Mutating a nanobody against a Burkholderia VRR-NUC protein

The target is a VRR-NUC domain-containing protein from Burkholderia, possibly just one domain of it: MKKLSTLEHEIEDRLVLGLARAGHLCLKFISPGFPGVPDRIVLTADGRVFFIECKAPNMPLRRTQPAVLGLLRKMGHRVEVIDTFAQVEQILAEVCA

The starting nanobody, numbered sequentially along its chain like the target: DVQLVESGGGLVQAGGSLRVSCAASGRIIGIVQAGWFRQAPGKEREFVAAIRWSSGRTYYADSVKGRFTISRDSAKNTVYLQMNSLKPEDTAVYYCAAMILQPSPTTGEPQVVLYWGQGTQVTVSS

Computed backbone of the complex, before any changes:
Amino acid sequence: MKKLSTLEHEIEDRLVLGLARAGHLCLKFISPGFPGVPDRIVLTADGRVFFIECKAPNMPLRRTQPAVLGLLRKMGHRVEVIDTFAQVEQILAEVCA
Amino acid sequence: DVQLVESGGGLVQAGGSLRVSCAASGRIIGIVQAGWFRQAPGKEREFVAAIRWSSGRTYYADSVKGRFTISRDSAKNTVYLQMNSLKPEDTAVYYCAAMILQPSPTTGEPQVVLYWGQGTQVTVSS
């Protein structure tokens, strides 16, 4: 049985690689002094921007994350929280459609 | 190592116009998106406008649509906010924010970092 931290990295790696193969960037997102931002920002080849937080399967968001993700959504940004390989495949299919 | 510097704030009569600008400098591979937020005394910082750098696509809060126009000058790494038909409720400190593509200082890998300016005061008198 794989550890949850290993599964989280594998989910994130699959996302990053799949987006790169389709010509999109999935980069680390950093906000000094503003904790709880999503780990990843996706820049699509056609100019779309959205945010992704990768979690190990069934792991909850950290205490500050739900409020921050909600704020980003209220500002009109697409924000995804994913914890399965099936969700990665769905994002890849949607971005390439 | 990136700085955002706002300018152009001031005092203006209701119904008047003002243009604020924000110049980005430092280690910049590119700008992903830039925009403006504002904060009035005793209130939370609120979104005003944003521009996607590559496409020029713009986004506005409902409270400013039709009155404010965001634009950019890619050669100068500068974003502008033209504010027309100003109202006393537009009084606030206006903060520039930008999502900057730059190399990680530790690994060299590209990353996107959100920077904020120090703010410029806009005061609209009745």

Every structure and binding outcome here is a computer prediction, and none has been measured.

Our first candidate changes glutamine 111 to tyrosine and valine 112 to threonine in the binder's CDR3 loop. Gln111 rests against target Ile30, while Val112 packs against target Leu27, Phe29 and Ile41 and makes backbone hydrogen bonds with Lys28 and Ile30. Can this pair be regarded as beneficial? No, it is predicted to be highly detrimental. No reliable pose emerges, and we cannot divide the blame between the mutations. The starting sequence remains our working design, the one each candidate is built on and compared with.

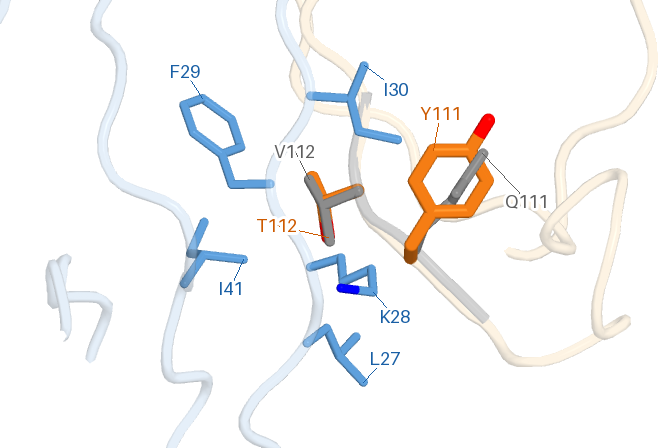
Valine 112 to threonine and glutamine 111 to tyrosine, overlaid on the earlier pose near target Leu27 to Ile30 and Ile41, with old side chains gray, new ones orange and target residues blue. In every panel, a dashed line is a polar contact in that particular model; the discussion ignores those that don't recur across predictions.

In CDR2, binder Arg52 lies against target Val49. What would you predict for arginine 52 to threonine? Complex formation is predicted to be essentially unaffected. Threonine only grazes target Gly47 and Val49, so the arginine's reach and charge seem to matter little. We keep arginine.

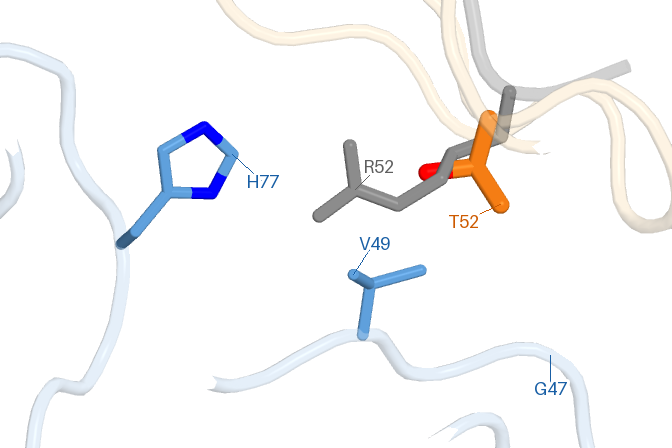
Arginine 52 to threonine, with target Gly47, Val49 and His77.

Return to binder Gln111, beside target Ile30. Does glutamine 111 to threonine, on its own, weaken or strengthen the association? It weakens it, by prediction, and the binder has no dependable placement. A shorter polar side chain may cover Ile30 less well, but we have no contacts to check. Glutamine stays.

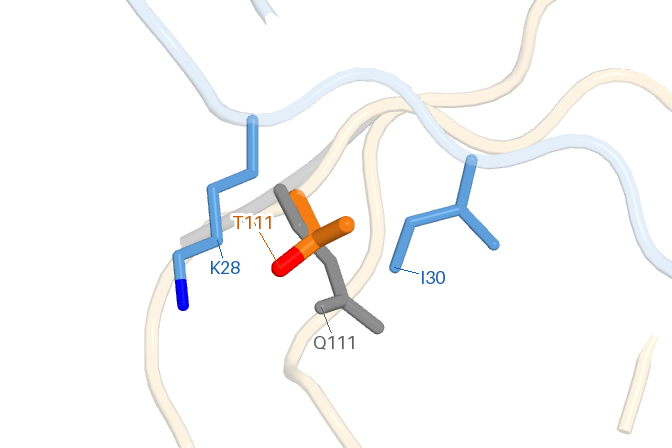
Glutamine 111 to threonine, with target Lys28 and Ile30.

Binder Val112 meets target Leu27, Phe29 and Ile41 with its side chain, and Lys28 and Ile30 with its backbone. True or false: valine 112 to proline would favor binding? False; predicted binding is far worse, with no trustworthy pose. Proline has no backbone NH to donate, which probably disrupts the pairing with the target's strand. We discard it.

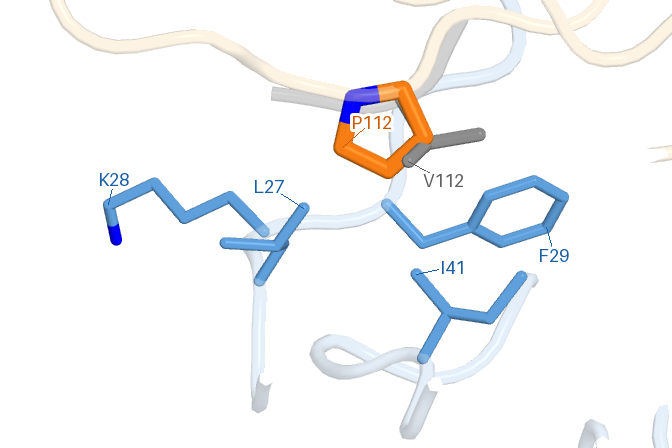
Valine 112 to proline, overlaid on the earlier pose near target Leu27, Lys28, Phe29 and Ile41.

Binder Tyr59, in CDR2, has no steady contact with the target. May I ask whether tyrosine 59 to histidine is bad news? No, it is good news for predicted binding. Histidine packs against target Met75 and hydrogen bonds to its backbone. A smaller polar side chain may settle more easily at the end of this target helix. This candidate becomes the working design.

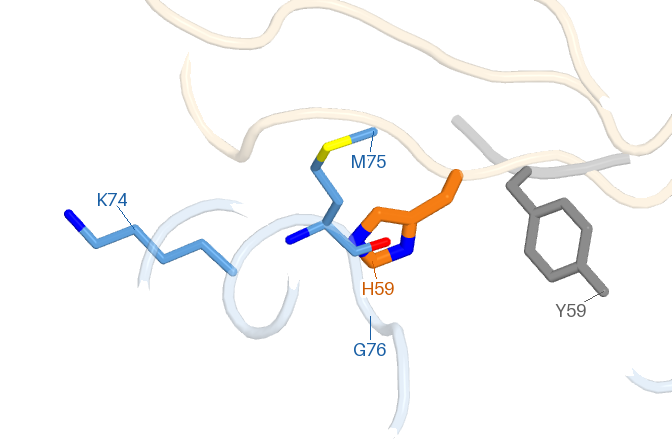
Tyrosine 59 to histidine, with target Lys74, Met75 and Gly76.

Consider again binder Val112, nestled against target Leu27, Phe29 and Ile41. Can valine 112 to aspartate be regarded as beneficial? No, the modelled effect is severely detrimental, and no convincing complex forms. Burying a negative charge among hydrophobic side chains is costly, which is the likely reason. Valine stays.

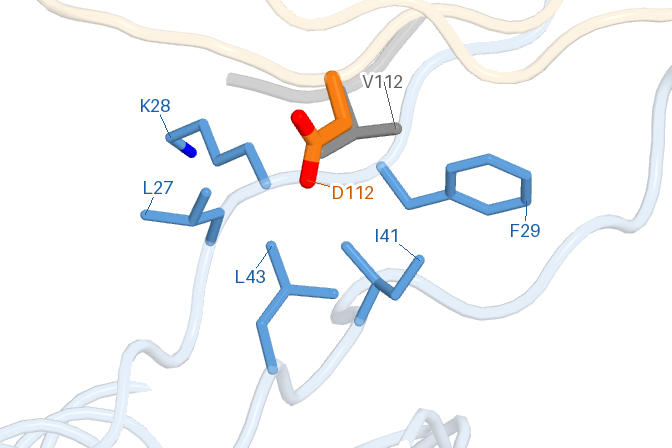
Valine 112 to aspartate, overlaid on the earlier pose near target Leu27, Lys28, Phe29, Ile41 and Leu43.

Next door, binder Val113 touches target Ile30 and Pro32. What do you expect from valine 113 to tyrosine? Complex formation is predicted to be strongly disfavored, and the pose becomes uncertain. Perhaps the large ring cannot fit while the backbone on either side stays paired with the target. We leave it behind.

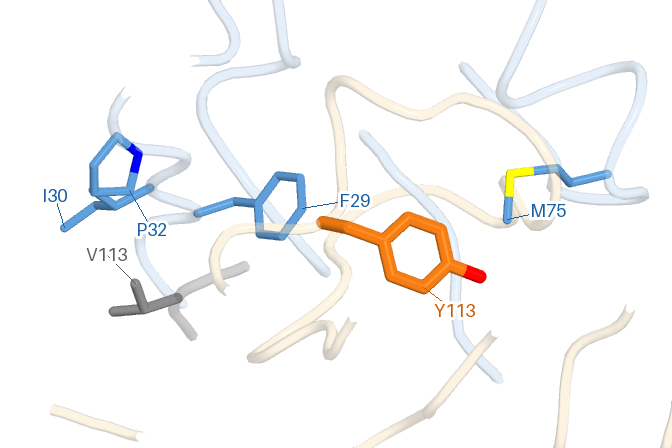
Valine 113 to tyrosine, overlaid on the earlier pose near target Phe29, Ile30, Pro32 and Met75.

Binder Gln111 has a hydrophobic neighbor in target Ile30. Does glutamine 111 to phenylalanine weaken or strengthen the association? It greatly weakens the predicted association, leaving no reliable pose. A hydrophobic partner is evidently not enough, and a rigid ring may be the wrong shape here. The working design is unchanged.

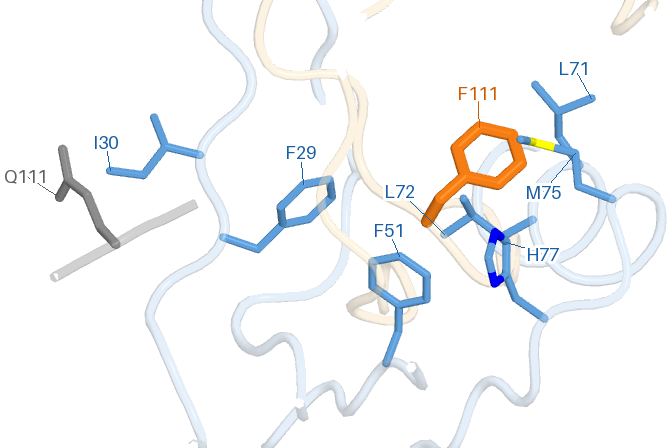
Glutamine 111 to phenylalanine, overlaid on the earlier pose with target Phe29, Ile30, Phe51, Leu71, Leu72, Met75 and His77.

Now take proline 110 to serine together with leucine 114 to phenylalanine, both in CDR3. Pro110 touches target Leu27; Leu114 packs against target Phe29 and Ser31 and pairs its backbone with Ile30. True or false: this candidate would favor binding? False; predicted binding is about the same. Both positions keep their contacts, and the new ring also reaches target Phe34. Binder Val32 picks up target Val49, while binder His59 gains target Gly76 but loses its hydrogen bond to Met75. Gains and losses may cancel, and neither mutation is kept.

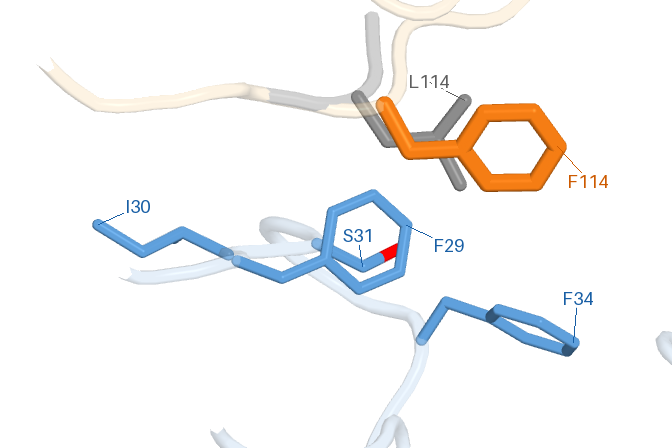
Leucine 114 to phenylalanine, with target Phe29, Ile30, Ser31 and Phe34.

Binder Leu114 thus still lies against target Phe29 and Ser31, its backbone bonded to Ile30. Would you say leucine 114 to proline is bad news? Yes, very bad news for predicted binding, with no credible pose. As at position 112, proline removes a backbone donor and probably breaks the strand pairing. We keep leucine.

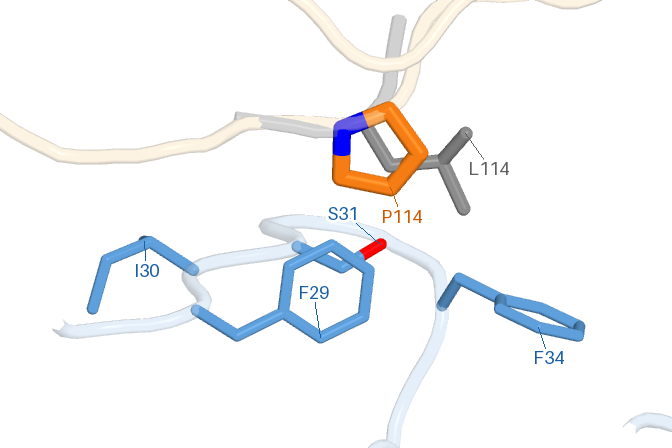
Leucine 114 to proline, with target Phe29, Ile30, Ser31 and Phe34.

Suppose we remove the side chain with which binder Val112 covers target Leu27, Phe29 and Ile41. Can valine 112 to glycine be regarded as beneficial? No, it is computed to be highly detrimental, and the binder finds no settled position. Glycine can still make backbone hydrogen bonds, so the valine's packing, or its preference for an extended strand, appears necessary too. Valine stays.

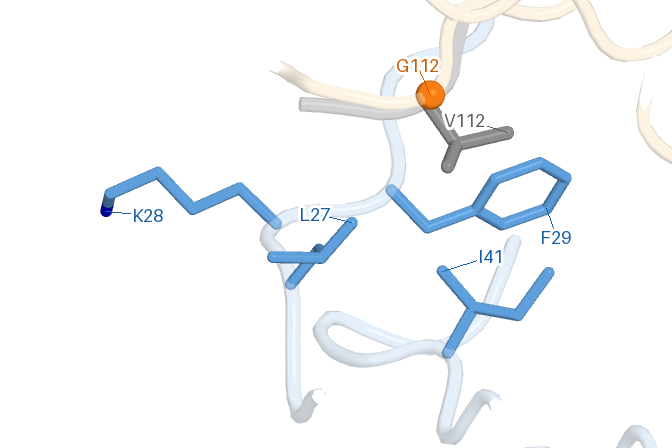
Valine 112 to glycine, overlaid on the earlier pose near target Leu27, Lys28, Phe29 and Ile41.

In the working design, binder Arg52 only brushes target Gly47, Arg48, Val49 and His77, and binder Leu101, in CDR3, skims target Leu27. What would you predict for arginine 52 to tyrosine with leucine 101 to tyrosine? Complex formation is predicted to be disfavored. Yet Tyr52 packs against target Val49 and His77, and Tyr101 against Leu27. These closer contacts do not explain the decline, and we cannot say which mutation causes it. Both are dropped.

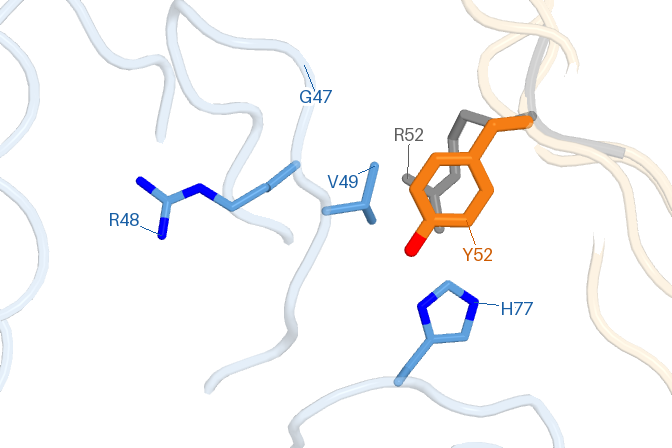
Arginine 52 to tyrosine, with target Gly47, Arg48, Val49 and His77.

Back at binder Gln111, against target Ile30, does glutamine 111 to aspartate weaken or strengthen the association? It sharply weakens it in the prediction, and no clear pose remains. A short, charged side chain is probably a poor cover for isoleucine, and aspartate is also a poor strand former. We keep glutamine.

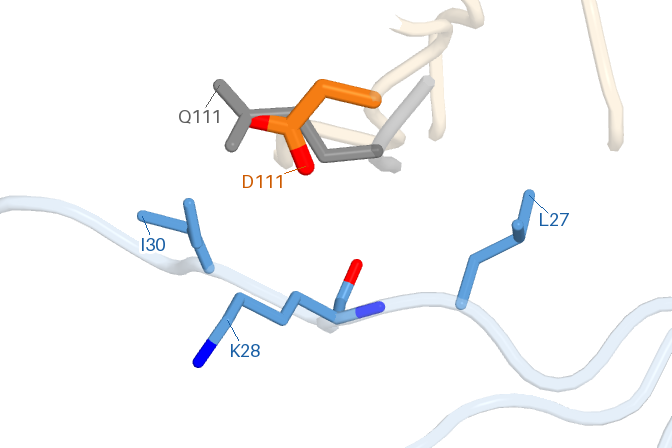
Glutamine 111 to aspartate, overlaid on the earlier pose near target Leu27, Lys28 and Ile30.

Binder His59 packs against target Met75 and hydrogen bonds to its backbone. True or false: histidine 59 to glutamine would favor binding? False; binding is expected to stay about the same. Glutamine makes only glancing contact with target Lys74 and Met75, so the hydrogen bond seems dispensable. The earlier gain may have come more from removing tyrosine than from adding histidine. Histidine stays.

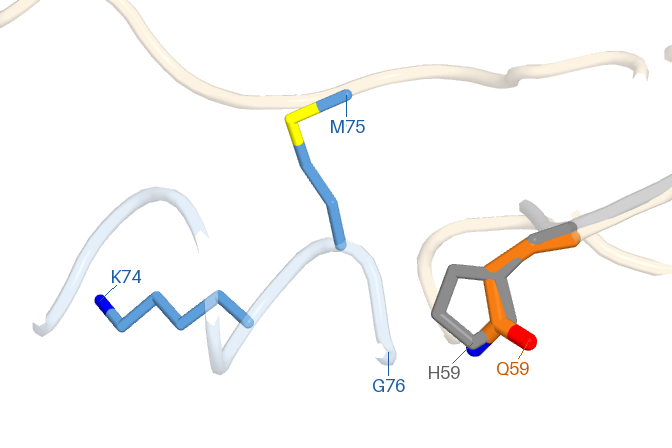
Histidine 59 to glutamine, with target Lys74, Met75 and Gly76.

Recall that binder Leu114 touches target Phe29 and Ser31 and pairs with Ile30. May I ask whether leucine 114 to tryptophan is bad news? No, it is very good news for predicted binding. Tryptophan keeps those contacts and extends to target Phe34, Val37, Leu72 and Met75. Elsewhere, binder Phe47, His59 and Trp116 gain contact with target Lys74, Gly76 and Phe34, respectively. The broad indole seems to fill a hydrophobic hollow between loop and helix that leucine and phenylalanine cannot span. This is our new working design.

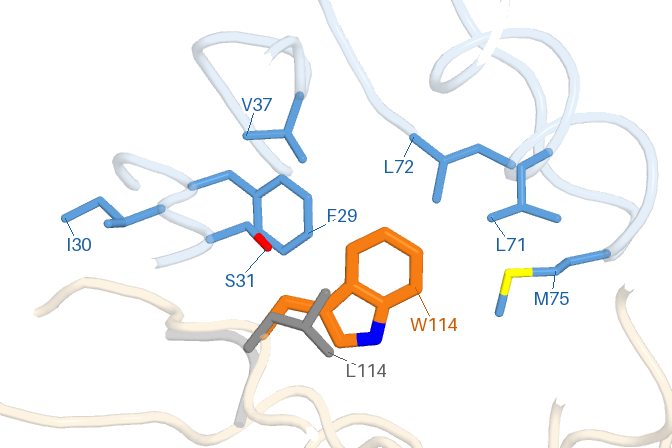
Leucine 114 to tryptophan, with target Phe29, Ile30, Ser31, Val37, Leu71, Leu72 and Met75.

Binder Val32, in CDR1, packs against target Leu43, and binder Ala50, in CDR2, just reaches target Met75. Can valine 32 to isoleucine with alanine 50 to threonine be regarded as beneficial? Yes, the pair is predicted to be beneficial. Each keeps much the same contact, while binder Trp114 gains a hydrogen bond, involving backbone, with target Ser31. Slightly larger side chains may seat the binder more snugly, though neither can be credited alone. Both join the working design.

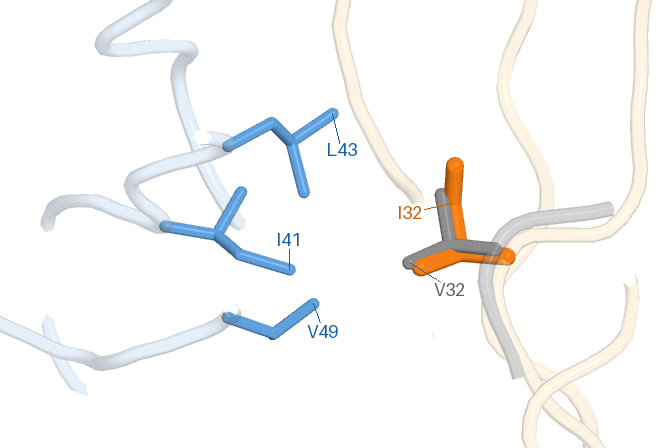
Valine 32 to isoleucine, with target Ile41, Leu43 and Val49.

Binder Gln111 still rests on target Ile30. What do you expect from glutamine 111 to valine? Complex formation is predicted to be largely unaffected, and valine also packs against Ile30. A small, nonpolar strand former may suit this spot. But similarly shaped threonine did poorly in the starting design, so the improved surroundings may simply be more forgiving. We retain glutamine.

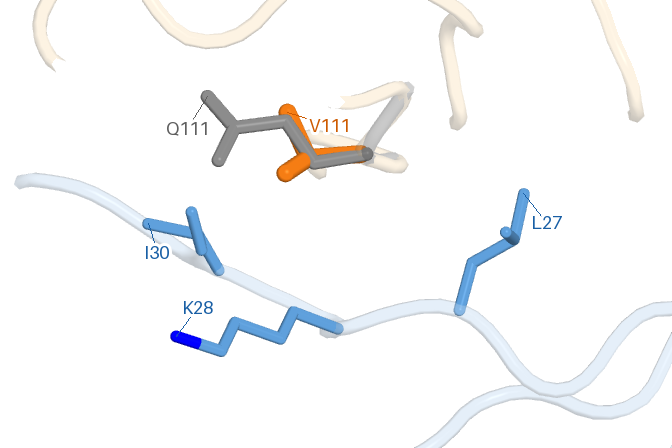
Glutamine 111 to valine, with target Leu27, Lys28 and Ile30.

In CDR3, binder Met99 now packs against target Phe29 and Phe51. Does methionine 99 to isoleucine weaken or strengthen the association? It weakens the modelled association considerably. Isoleucine keeps Phe29 but loses Phe51, while binder His59 leaves target Gly76 and binder Pro110 leaves target Leu27. Methionine's long, flexible chain probably reaches where a branched one cannot, so it stays.

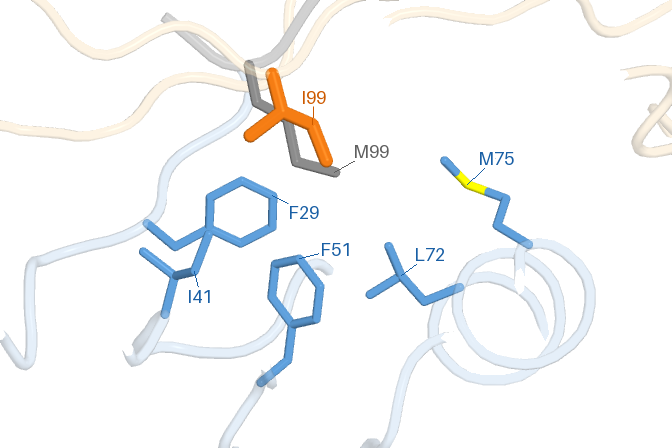
Methionine 99 to isoleucine, with target Phe29, Ile41, Phe51, Leu72 and Met75.

Binder Leu101 lightly touches target Leu27, and binder Trp114 spans the hollow from target Phe29 to Met75. True or false: leucine 101 to alanine with tryptophan 114 to phenylalanine would favor binding? False; predicted binding is much worse. Ala101 has no steady contact. Phe114 keeps target Phe29, Ser31 and the backbone pairing with Ile30, but loses Phe34, Val37, Leu72, Met75 and the hydrogen bond to Ser31. Binder Phe47 and Pro110 also part from target Lys74 and Leu27. The emptied hollow is a plausible cause, although the alanine may contribute. Neither mutation is kept.

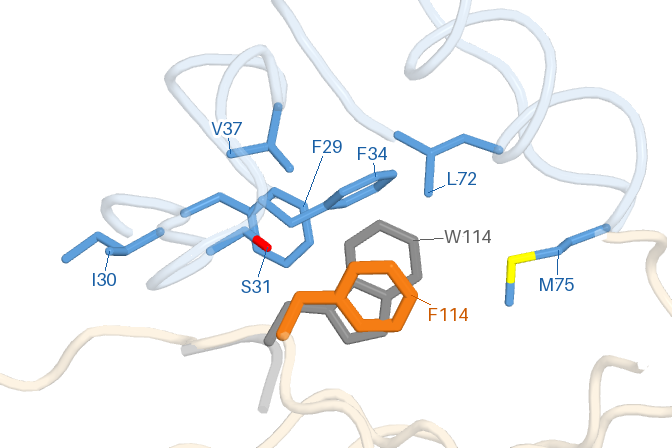
Tryptophan 114 to phenylalanine, with target Phe29, Ile30, Ser31, Phe34, Val37, Leu72 and Met75.

The best design overall carries valine 32 to isoleucine, alanine 50 to threonine, tyrosine 59 to histidine and leucine 114 to tryptophan. It has a confidently modelled interface and is predicted to bind far better than the start: DVQLVESGGGLVQAGGSLRVSCAASGRIIGIIQAGWFRQAPGKEREFVATIRWSSGRTHYADSVKGRFTISRDSAKNTVYLQMNSLKPEDTAVYYCAAMILQPSPTTGEPQVVWYWGQGTQVTVSS

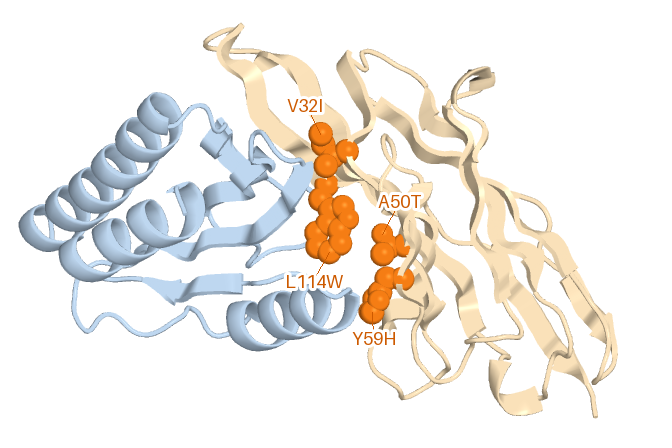
The whole final complex, with the target pale blue, the binder pale orange and the side chains that differ from the start as orange spheres.

So what does this target want? The predictions favor a CDR3 that pairs with the target's strand at Lys28 and Ile30 through the backbone of binder residues 112 and 114. They favor valine at 112 against target Leu27, Phe29 and Ile41, tryptophan at 114 to reach target Phe34, Val37, Leu72 and Met75, and flexible methionine at 99 against target Phe29 and Phe51. Beside target Ile30, they favor compact valine at binder position 113 and glutamine at 111, where valine is tolerated in the improved design.

Around that core, binder Phe37 and Phe47 cover the target helix near Met75. Histidine or glutamine suits binder position 59, Ile32 and Thr50 are favored as a pair, and position 52 accepts arginine or threonine. The predictions argue against proline at 112 or 114, aspartate or glycine at 112, phenylalanine, aspartate or threonine at 111, tyrosine at 113, isoleucine at 99, and the combination of tyrosines at 52 and 101.